# Shaping a minibinder against PksA

The binder covers a broad, mostly helical surface of PksA, an HTH-type transcriptional regulator from Actinomycetes. Aromatic and aliphatic side chains lie among polar and charged ones on these helices, and neighbouring loops extend the site. The binder has three helices, and its loops also reach the target. All structures and binding outcomes described here are computed, not measured.

Target sequence: MQVHGKPLANRFAMQLHWKGGRVPKQVDHEARRNQIAEALMRLASKGGLEAVNLRDVAAEAGVSMGAVQHYFRSKDQMLTYAMEHANNRAAARIRQRLQSEPDRPSVRVILRTLMVEMLALSDDSRTEFLTAVAFFLRALNSPDLAADYRKSWPQLEQWVADELRRAQESGDLPPDRDVEKEAAALLLIPDGLSVGLLLGHRTGEQALEAIDYHLDRLFGKSTKD

Starting binder sequence: MSRKKTALEILQETFDKYIADVPAQFDREFLVLFAFRASDLRHELRENGKYEEAKELEELLDRLFEEYQRRYKERIERVDERDERSGRGWN

This is the structural model for those sequences.
């Protein structure tokens, strides 16, 4: 089923937000889990992982401790759900942003979209970023969670490198770029810029300019002929 | 001479490599890249007049999204099992 008049990227984003086959009877339960996850994210953004405990999460969410325990049997389960909730909020923003893109955005545009989404630019994305930091700190002391990072981060780097390689093949990226090293560096830039955004010595405009500067250098040709 | 992969094969292989078993903390990044790749494949098919294959690609995308949702539920269930076995409930 096609949606006429909408960019292809927007239609794909709508399909990635799958309706779930049927209306689930657990809509009230999902809303309650999300309420608790939002409370966790606020606590983590203010006081880090140590502020995330049963009593404080329940108080922040405006529910009883028993209600929190009904939905989440452990802190790790709740933190994992909060990460997924944060990702769902970010995915919704990505879908909206892609609605304004042409039917076939360049590799530069897609990588810029990814980098911008990784920034702590707004109150919502700031909270999401700090939740991810709390999750990462927890993972350092959890062999299972650490294994997920060791598996997935190199895969993300490899995928970005593959996109850069495709841009080389099309002539959009100079052939002398080391796509493996450039992919690794590209994925680090938004995290560093977000530190400046959180500490307040860098504005959102400055962060966006820094991203564009790096992408222009990466994708630019040195020739003036 | 090896056979060139079809758009459907490329999409399936990309899903299997990057999406099928992605941990929650990386869903956002991988899904953005997957959406781009799927869109690019569909656009290429339409530019070359391969409208039926483009329709088949969309049908494959629907099936892959259903599989992604199914695996997401399994990941959450595995976290619950780990917590129960470790005895790491709420402190």
């Amino acid at each position: 089923m096609q949606v006429h008049g909408k960019p292809l990227a927007n239609r794909f984003a709508m399909q990635l937000h799958w309706k779930g086959g049927r209306v689930p009877k657990q809509v009230d339960h999902e809303a309650r889990r999300n309420q608790i996850a939002e409370a966790l994210m606020r606590l983590a953004s203010k006081g880090g992982l140590e502020a995330v405990n049963l009593r404080d999460v329940a108080a922040e969410a405006g529910v009883s401790m028993g209600a929190v325990q009904h939905y989440f049997r452990s802190k790790d389960q709740m933190l994992t759900y909060a990460m997924e909730h944060a990702n769902n909020r970010a995915a919704a923003r990505i879908r909206q942003r892609l609605q304004s893109e042409p039917d076939r955005p360049s590799v530069r545009v897609i990588l810029r979209t990814l980098m911008v989404e990784m920034l702590a630019l707004s109150d919502d994305s700031r909270t999401e970023f700090l939740t991810a930091v709390a999750f990462f700190l927890r993972a350092l002391n959890s062999p299972d969670l650490a294994a997920d990072y060791r598996k997935s981060w190199p895969q993300l780097e490899q995928w970005v490198a593959d996109e850069l390689r495709r841009a080389q093949e099309s002539g959009d990226l100079p052939p002398d770029r080391d796509v493996e090293k450039e992919a690794a560096a590209l994925l680090l830039i938004p995290d560093g810029l977000s530190v400046g955004l959180l500490l307040g010595h860098r504005t959102g405009e400055q962060a966006l300019e820094a991203i564009d500067y790096h992408l222009d250098r990466l994708f630019g040709k040195s020739t003036k002929d | 001479m090896s056979r060139k992969k079809t758009a459907l094969e490329i999409l399936q292989e990309t899903f299997d490599k990057y999406i099928a078993d992605v941990p929650a903390q990386f869903d956002r990044e991988f899904l953005v890249l997957f959406a781009f790749r799927a869109s690019d494949l569909r656009h290429e098919l339409r530019e070359n007049g391969k409208y039926e294959e483009a329709k088949e690609l969309e049908e494959l995308l629907d099936r892959l999204f259903e599989e992604y949702q199914r695996r997401y539920k399994e990941r959450i269930e595995r976290v619950d099992e780990r917590d129960e076995r470790s005895g790491r409930g709420w402190n």

Each variant is made from the best design so far, called the template, and compared with it. Substitutions always refer to the binder.

## 1. R28V

Binder R28, early in helix 2, rests against target A90 and E117 and hydrogen-bonds to the E117 backbone, close to the like-charged target R93. With R28V installed, the binder is predicted to prove far inferior.

The variant cannot be placed reliably on the target, so its contacts are unknown. Valine probably lacks the reach and hydrogen-bonding ability needed here. The starting design remains the template.

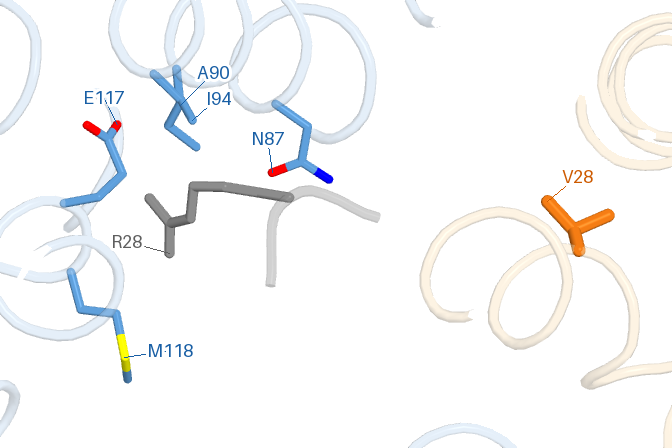
R28V is overlaid on the earlier pose, with the old side chain gray, the new one orange, and target N87, A90, I94, E117 and M118 blue. Here and below, any dashes link polar atoms that lie close in one sampled model; the description keeps to bonds found in a majority of the models.

## 2. R28A

The same arginine, which spans target A90 and E117, now becomes alanine. Provided R28A is present, the binder's hold is expected to loosen greatly.

Again no trustworthy pose emerges. Alanine suits helices well, so the shared problem seems to be the missing arginine rather than valine's branching. R28 stays.

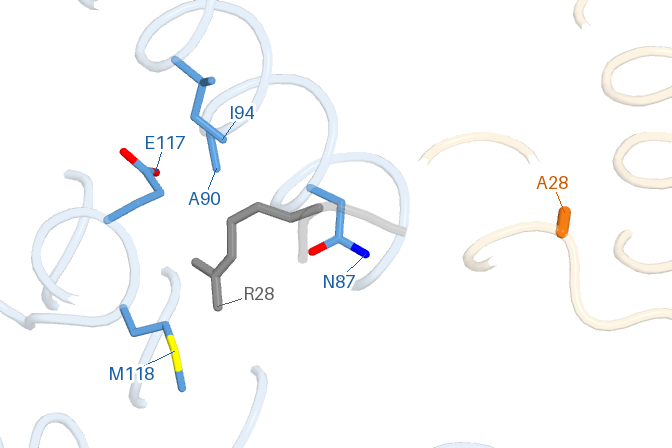
R28A is overlaid on the earlier pose beside target N87, A90, I94, E117 and M118.

## 3. F65L and R82K

In binder helix 3, F65 has no consistent target contact, while R82 lies against target D144. Versus the template, the variant carrying F65L and R82K is predicted to be the weaker binder.

L65 meets target F12, and K82 forms a hydrogen bond to target S142 and a salt bridge to D144. Elsewhere, however, binder D21 and E47 lose their salt bridges to target K151 and R104, respectively. The losses may outweigh the gains, though neither substitution can be blamed alone. Both are dropped.

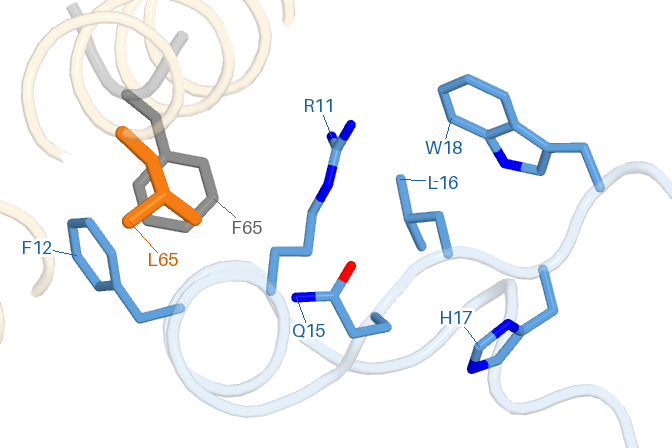
F65L is shown with target R11, F12, Q15, L16, H17 and W18.

## 4. Y72Q

Binder Y72, in helix 3, leans on target E84. The Y72Q variant, modelled in complex with the target, is seemingly a much stronger binder.

Q72 keeps that contact and adds a hydrogen bond to the backbone of target E84. Further hydrogen bonds join binder D27 to target N87 and binder R42 to the backbone of target L98, although a few other contacts lapse. A flexible amide probably fits this polar patch better than a bulky ring. This variant becomes the template.

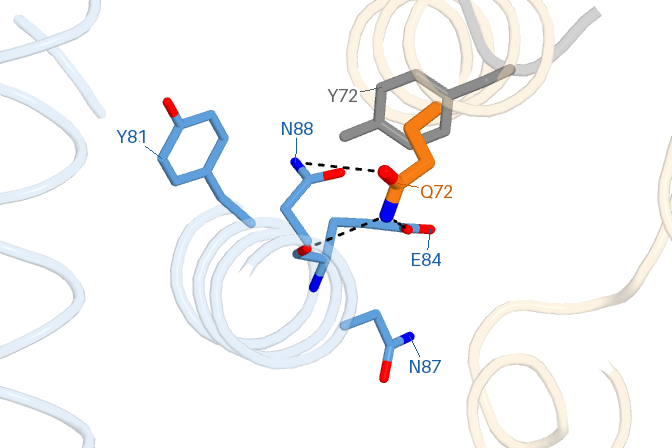
Y72Q is shown with target Y81, E84, N87 and N88.

## 5. D62S and D80T

In binder helix 3, D62 forms a salt bridge with target R95, and D80 touches and hydrogen-bonds to target Q77. Introduced together, D62S and D80T are predicted to be about neutral for binding.

T80 preserves both interactions with target Q77, plausibly because its hydroxyl can also hydrogen-bond. S62 has no lasting partner, which suggests that its salt bridge is dispensable in this setting. The template is unchanged.

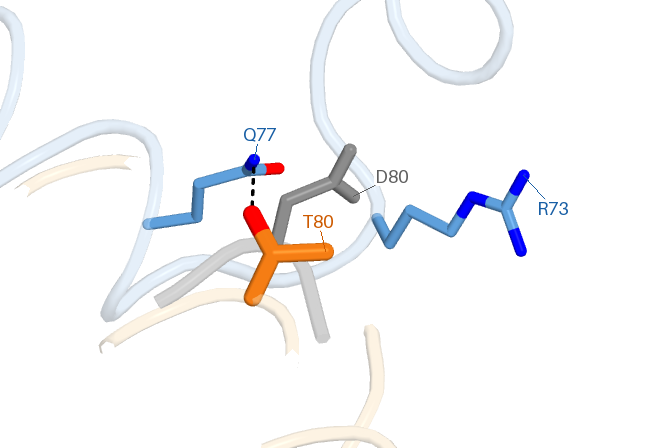
D80T is shown with target R73 and Q77.

## 6. D40G and R42Q

In binder helix 2, D40 forms a salt bridge with target R104, and R42 hydrogen-bonds to the backbone of target L98. Here D40G and R42Q are evaluated together, and the result is computed to be a looser binder than the template.

G40 only grazes target R104, and Q42 makes no stable contact. The cause could be either lost interaction, or glycine's tendency to destabilize the middle of a helix. Neither substitution is kept.

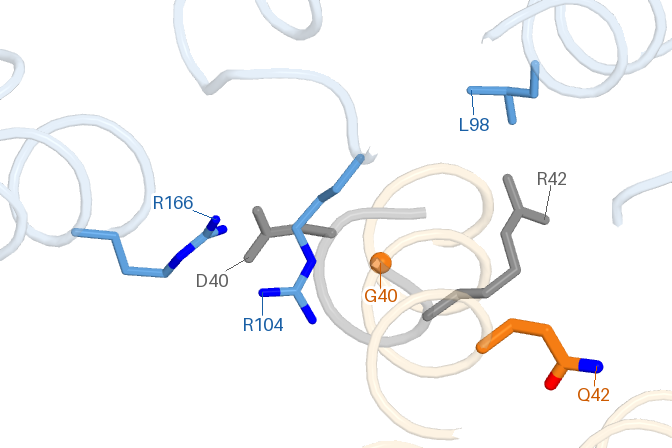
D40G and R42Q are shown with target L98, R104 and R166.

## 7. I76V

Binder I76, in helix 3, sits against target Y81 and E84. With I76V installed, the binder is expected to prove roughly equivalent.

V76 touches target T80 and Y81. A slightly smaller branched hydrophobe apparently covers this patch about as well. The template keeps I76.

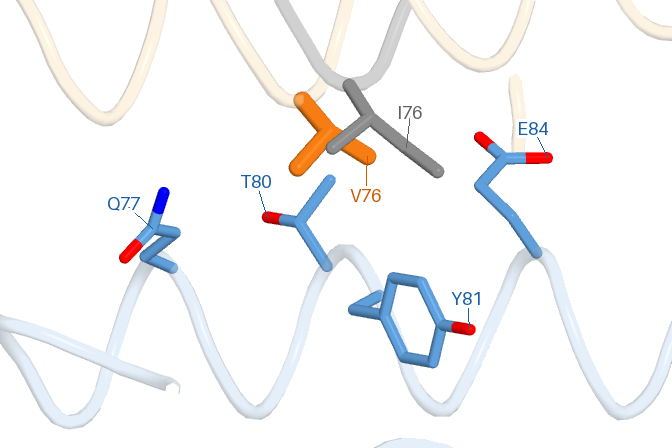
I76V is shown with target Q77, T80, Y81 and E84.

## 8. D83K and R88E

Binder D83, in helix 3, hydrogen-bonds to target S74, and binder R88, in the terminal loop, forms a salt bridge with target D76. Provided D83K and R88E are both present, the binder's predicted hold stays about the same.

E88 has no regular partner, but K83 lies against target S74 and takes over the bridge to D76, despite the nearby positive charge of target R138. The two charge reversals may offset each other. Neither is carried forward.

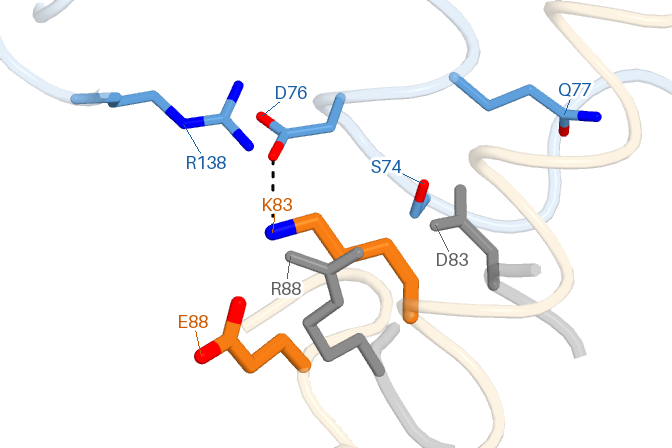
D83K and R88E are shown with target S74, D76, Q77 and R138.

## 9. R28E

In the current template, binder R28 still contacts target A90 and E117. Versus that template, the R28E variant is predicted to be by far the weaker binder.

No dependable bound arrangement is found. Besides removing the arginine, the substitution would put a negative charge near target E117, where repulsion is likely. R28 is retained.

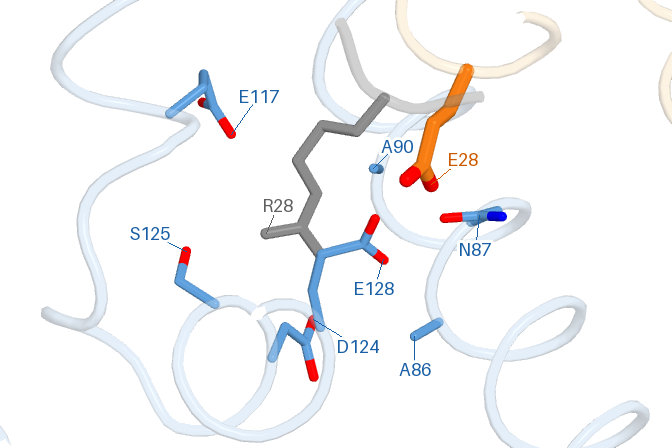
R28E is overlaid on the earlier pose near target residues including A90, E117, D124 and E128.

## 10. R28N

A short, neutral amide now replaces the arginine lying across target A90 and E117. The R28N variant, modelled with the target, is seemingly a weaker binder.

N28 makes only glancing contact with target N87, A90, I94 and E117. The predicted penalty is milder than with valine, alanine or glutamate, yet all four results suggest a need for arginine's length and positive charge. The template stands.

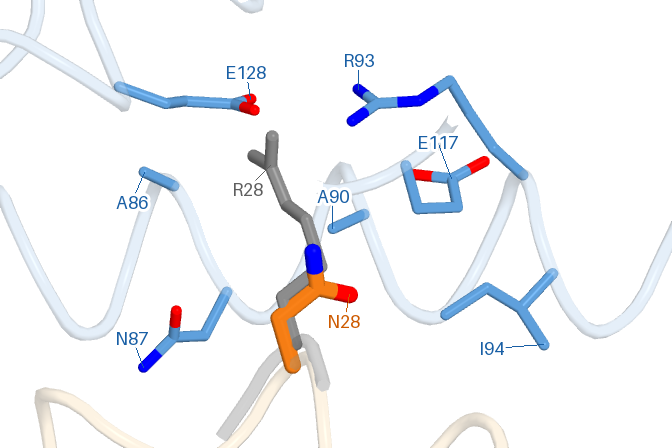
R28N is shown with target residues including N87, A90, I94 and E117.

## 11. E44A

Binder E44, in helix 2, only brushes target R104. Introduced into this binder, E44A is computed to be an essentially neutral change for binding.

A44 is just as marginal a neighbour of target R104, so there was probably little to lose in this template. E44 stays.

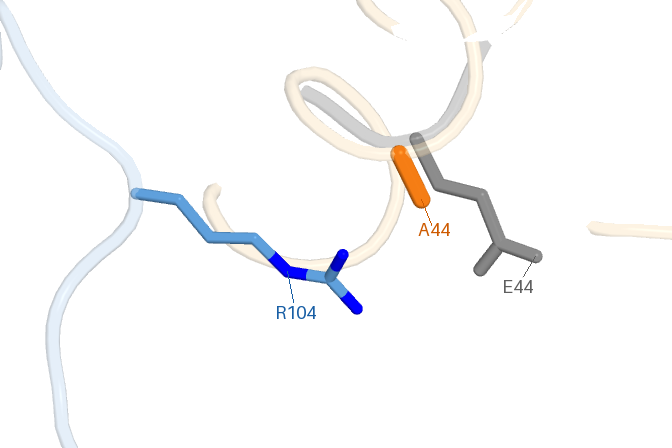
E44A is shown with target R104.

## 12. W90Y

Binder W90, in the terminal loop, nestles among target L54, V68, S74, K75 and M78 and hydrogen-bonds to the backbone of target F72. When W90Y is evaluated, the result is predicted to be about as tight a binder as the template.

Y90 merely skims target S74 and K75. The contacts do not explain why so much lost packing costs so little. The template keeps W90.

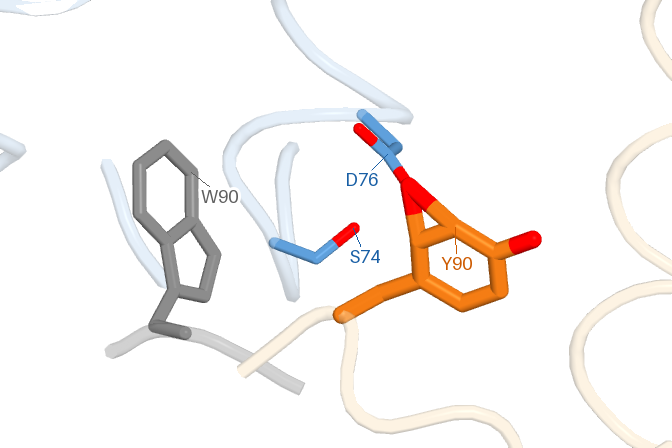
W90Y is shown with target S74 and D76, with the old binder overlaid on the new pose.

## 13. D27P and H43Q

Binder D27 begins helix 2, where it hydrogen-bonds to target N87 and sits near the like-charged target E84. Farther along, binder H43 rests on target R104. With D27P and H43Q installed, the binder is predicted to prove markedly inferior.

P27 still touches target N87 but lacks the hydrogen bond, while Q43 stays against target R104. Proline may constrain the backbone unfavorably, or glutamine may be a poor stand-in for the histidine ring. The pair cannot distinguish these explanations, and it is dropped.

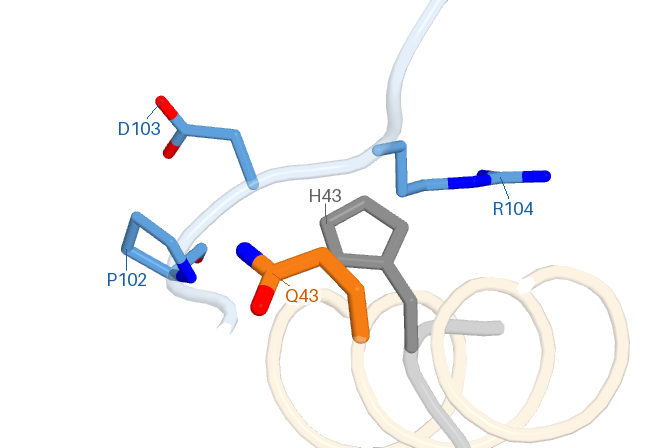
H43Q is shown with target P102, D103 and R104.

## 14. R37Q and D80G

Binder R37, in helix 2, forms a salt bridge with target E163, and binder D80 hydrogen-bonds to target Q77. Provided R37Q and D80G are present, the binder's hold is expected to tighten.

Q37 has no persistent partner, and G80 scarcely reaches target R73 and Q77, so the local contacts do not explain the gain. Elsewhere, binder F34 meets target W159, and binder F36 and S39 meet target L98, while some other contacts disappear. Helix 2 may settle more favorably, but neither substitution can be credited alone. Both enter the template.

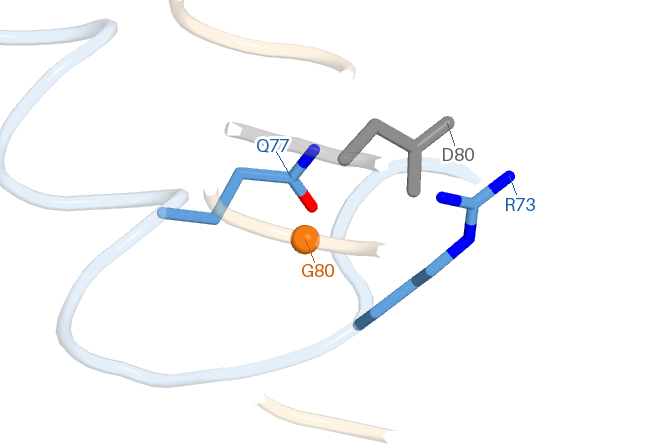
D80G is shown with target R73 and Q77.

## 15. D27G and A35L

Binder D27 now touches target N87 without a hydrogen bond and remains near target E84. Binder A35, midway along helix 2, hardly reaches target I94, R95 and L98. Introduced together, D27G and A35L are a predicted improvement for binding.

L35 fits against target A91, I94 and R95. G27 has little contact with target N87, but the backbone of binder R28 now hydrogen-bonds to that residue. Filling a hydrophobic gap and relieving charge repulsion may both contribute, in unknown shares. This variant becomes the template.

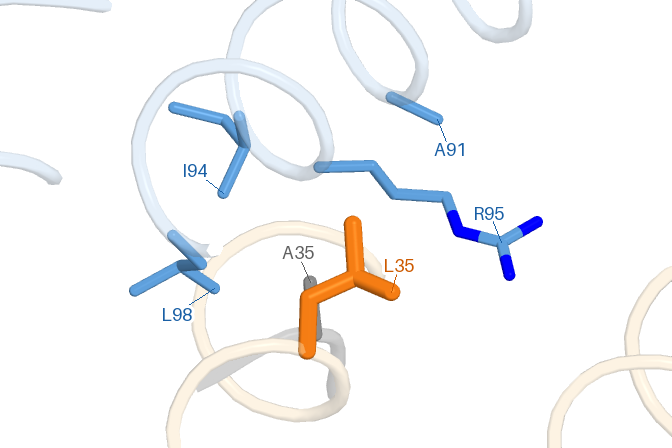
A35L is shown with target A91, I94, R95 and L98.

## 16. F26H and G27L

Binder F26, in the loop before helix 2, lies among target Y149, S152 and W153, while binder G27 grazes target N87. The variant with F26H and G27L, modelled with the target, is seemingly a weaker binder.

H26 keeps the same neighbours and adds a hydrogen bond to target S152, and L27 rests against target N87. Binder I19, however, loses target W159, and some contacts with target R104 lapse. Histidine may be too polar for this aromatic patch, or leucine may fit poorly at the start of the helix. Neither is kept.

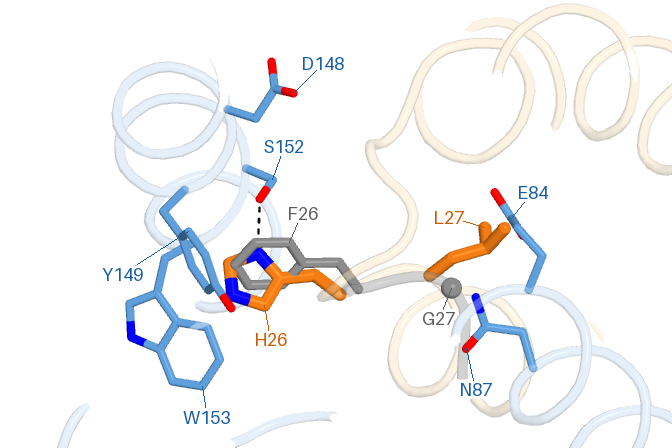
F26H and G27L are shown with target E84, N87, D148, Y149, S152 and W153.

## The resulting design and the target's preferences

The best design is variant 15, which carries D27G, A35L, R37Q, Y72Q and D80G. It is predicted to bind far better than the start, and its interface is modelled with confidence.

Final binder sequence: MSRKKTALEILQETFDKYIADVPAQFGREFLVLFLFQASDLRHELRENGKYEEAKELEELLDRLFEEYQRRQKERIERVGERDERSGRGWN

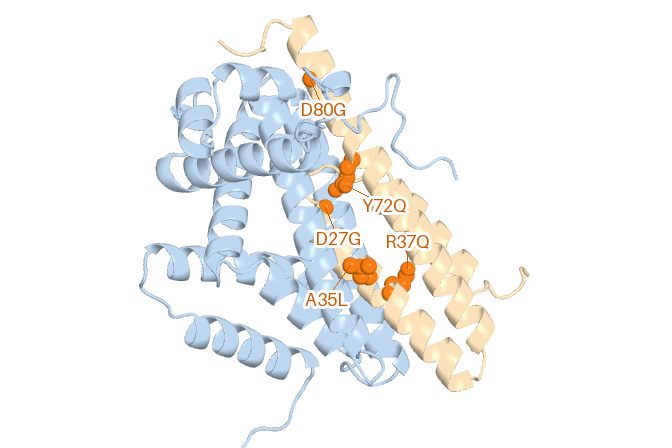
The final complex shows the target in pale blue and the binder in pale orange, with side chains that differ from the start as orange spheres.

The predictions favor an interface built around binder helix 2 and the loop before it. Arginine at binder position 28, against target A90 and E117, has the firmest support. Glutamine at binder position 72, hydrogen-bonding to target E84 and N88, gives the only gain traced to a single substitution.

Paired substitutions suggest, less certainly, that the binder should offer phenylalanine at 26 to target Y149 and W153, leucine at 35 to target I94, and an acid at 40 to target R104. Glycine at binder positions 27 and 80 and glutamine at 37 also belong to favored pairs. Binder Y18, F30, L33 and F34 cluster around target W159 in the model, although no variant tests them. Binder positions 44, 76 and 90 tolerate the substitutions tried.

The predictions argue against short or acidic side chains at binder position 28, and against the pairs D27P with H43Q, D40G with R42Q, F26H with G27L, and F65L with R82K. They favor a good fit across the whole interface over any one added hydrogen bond or salt bridge.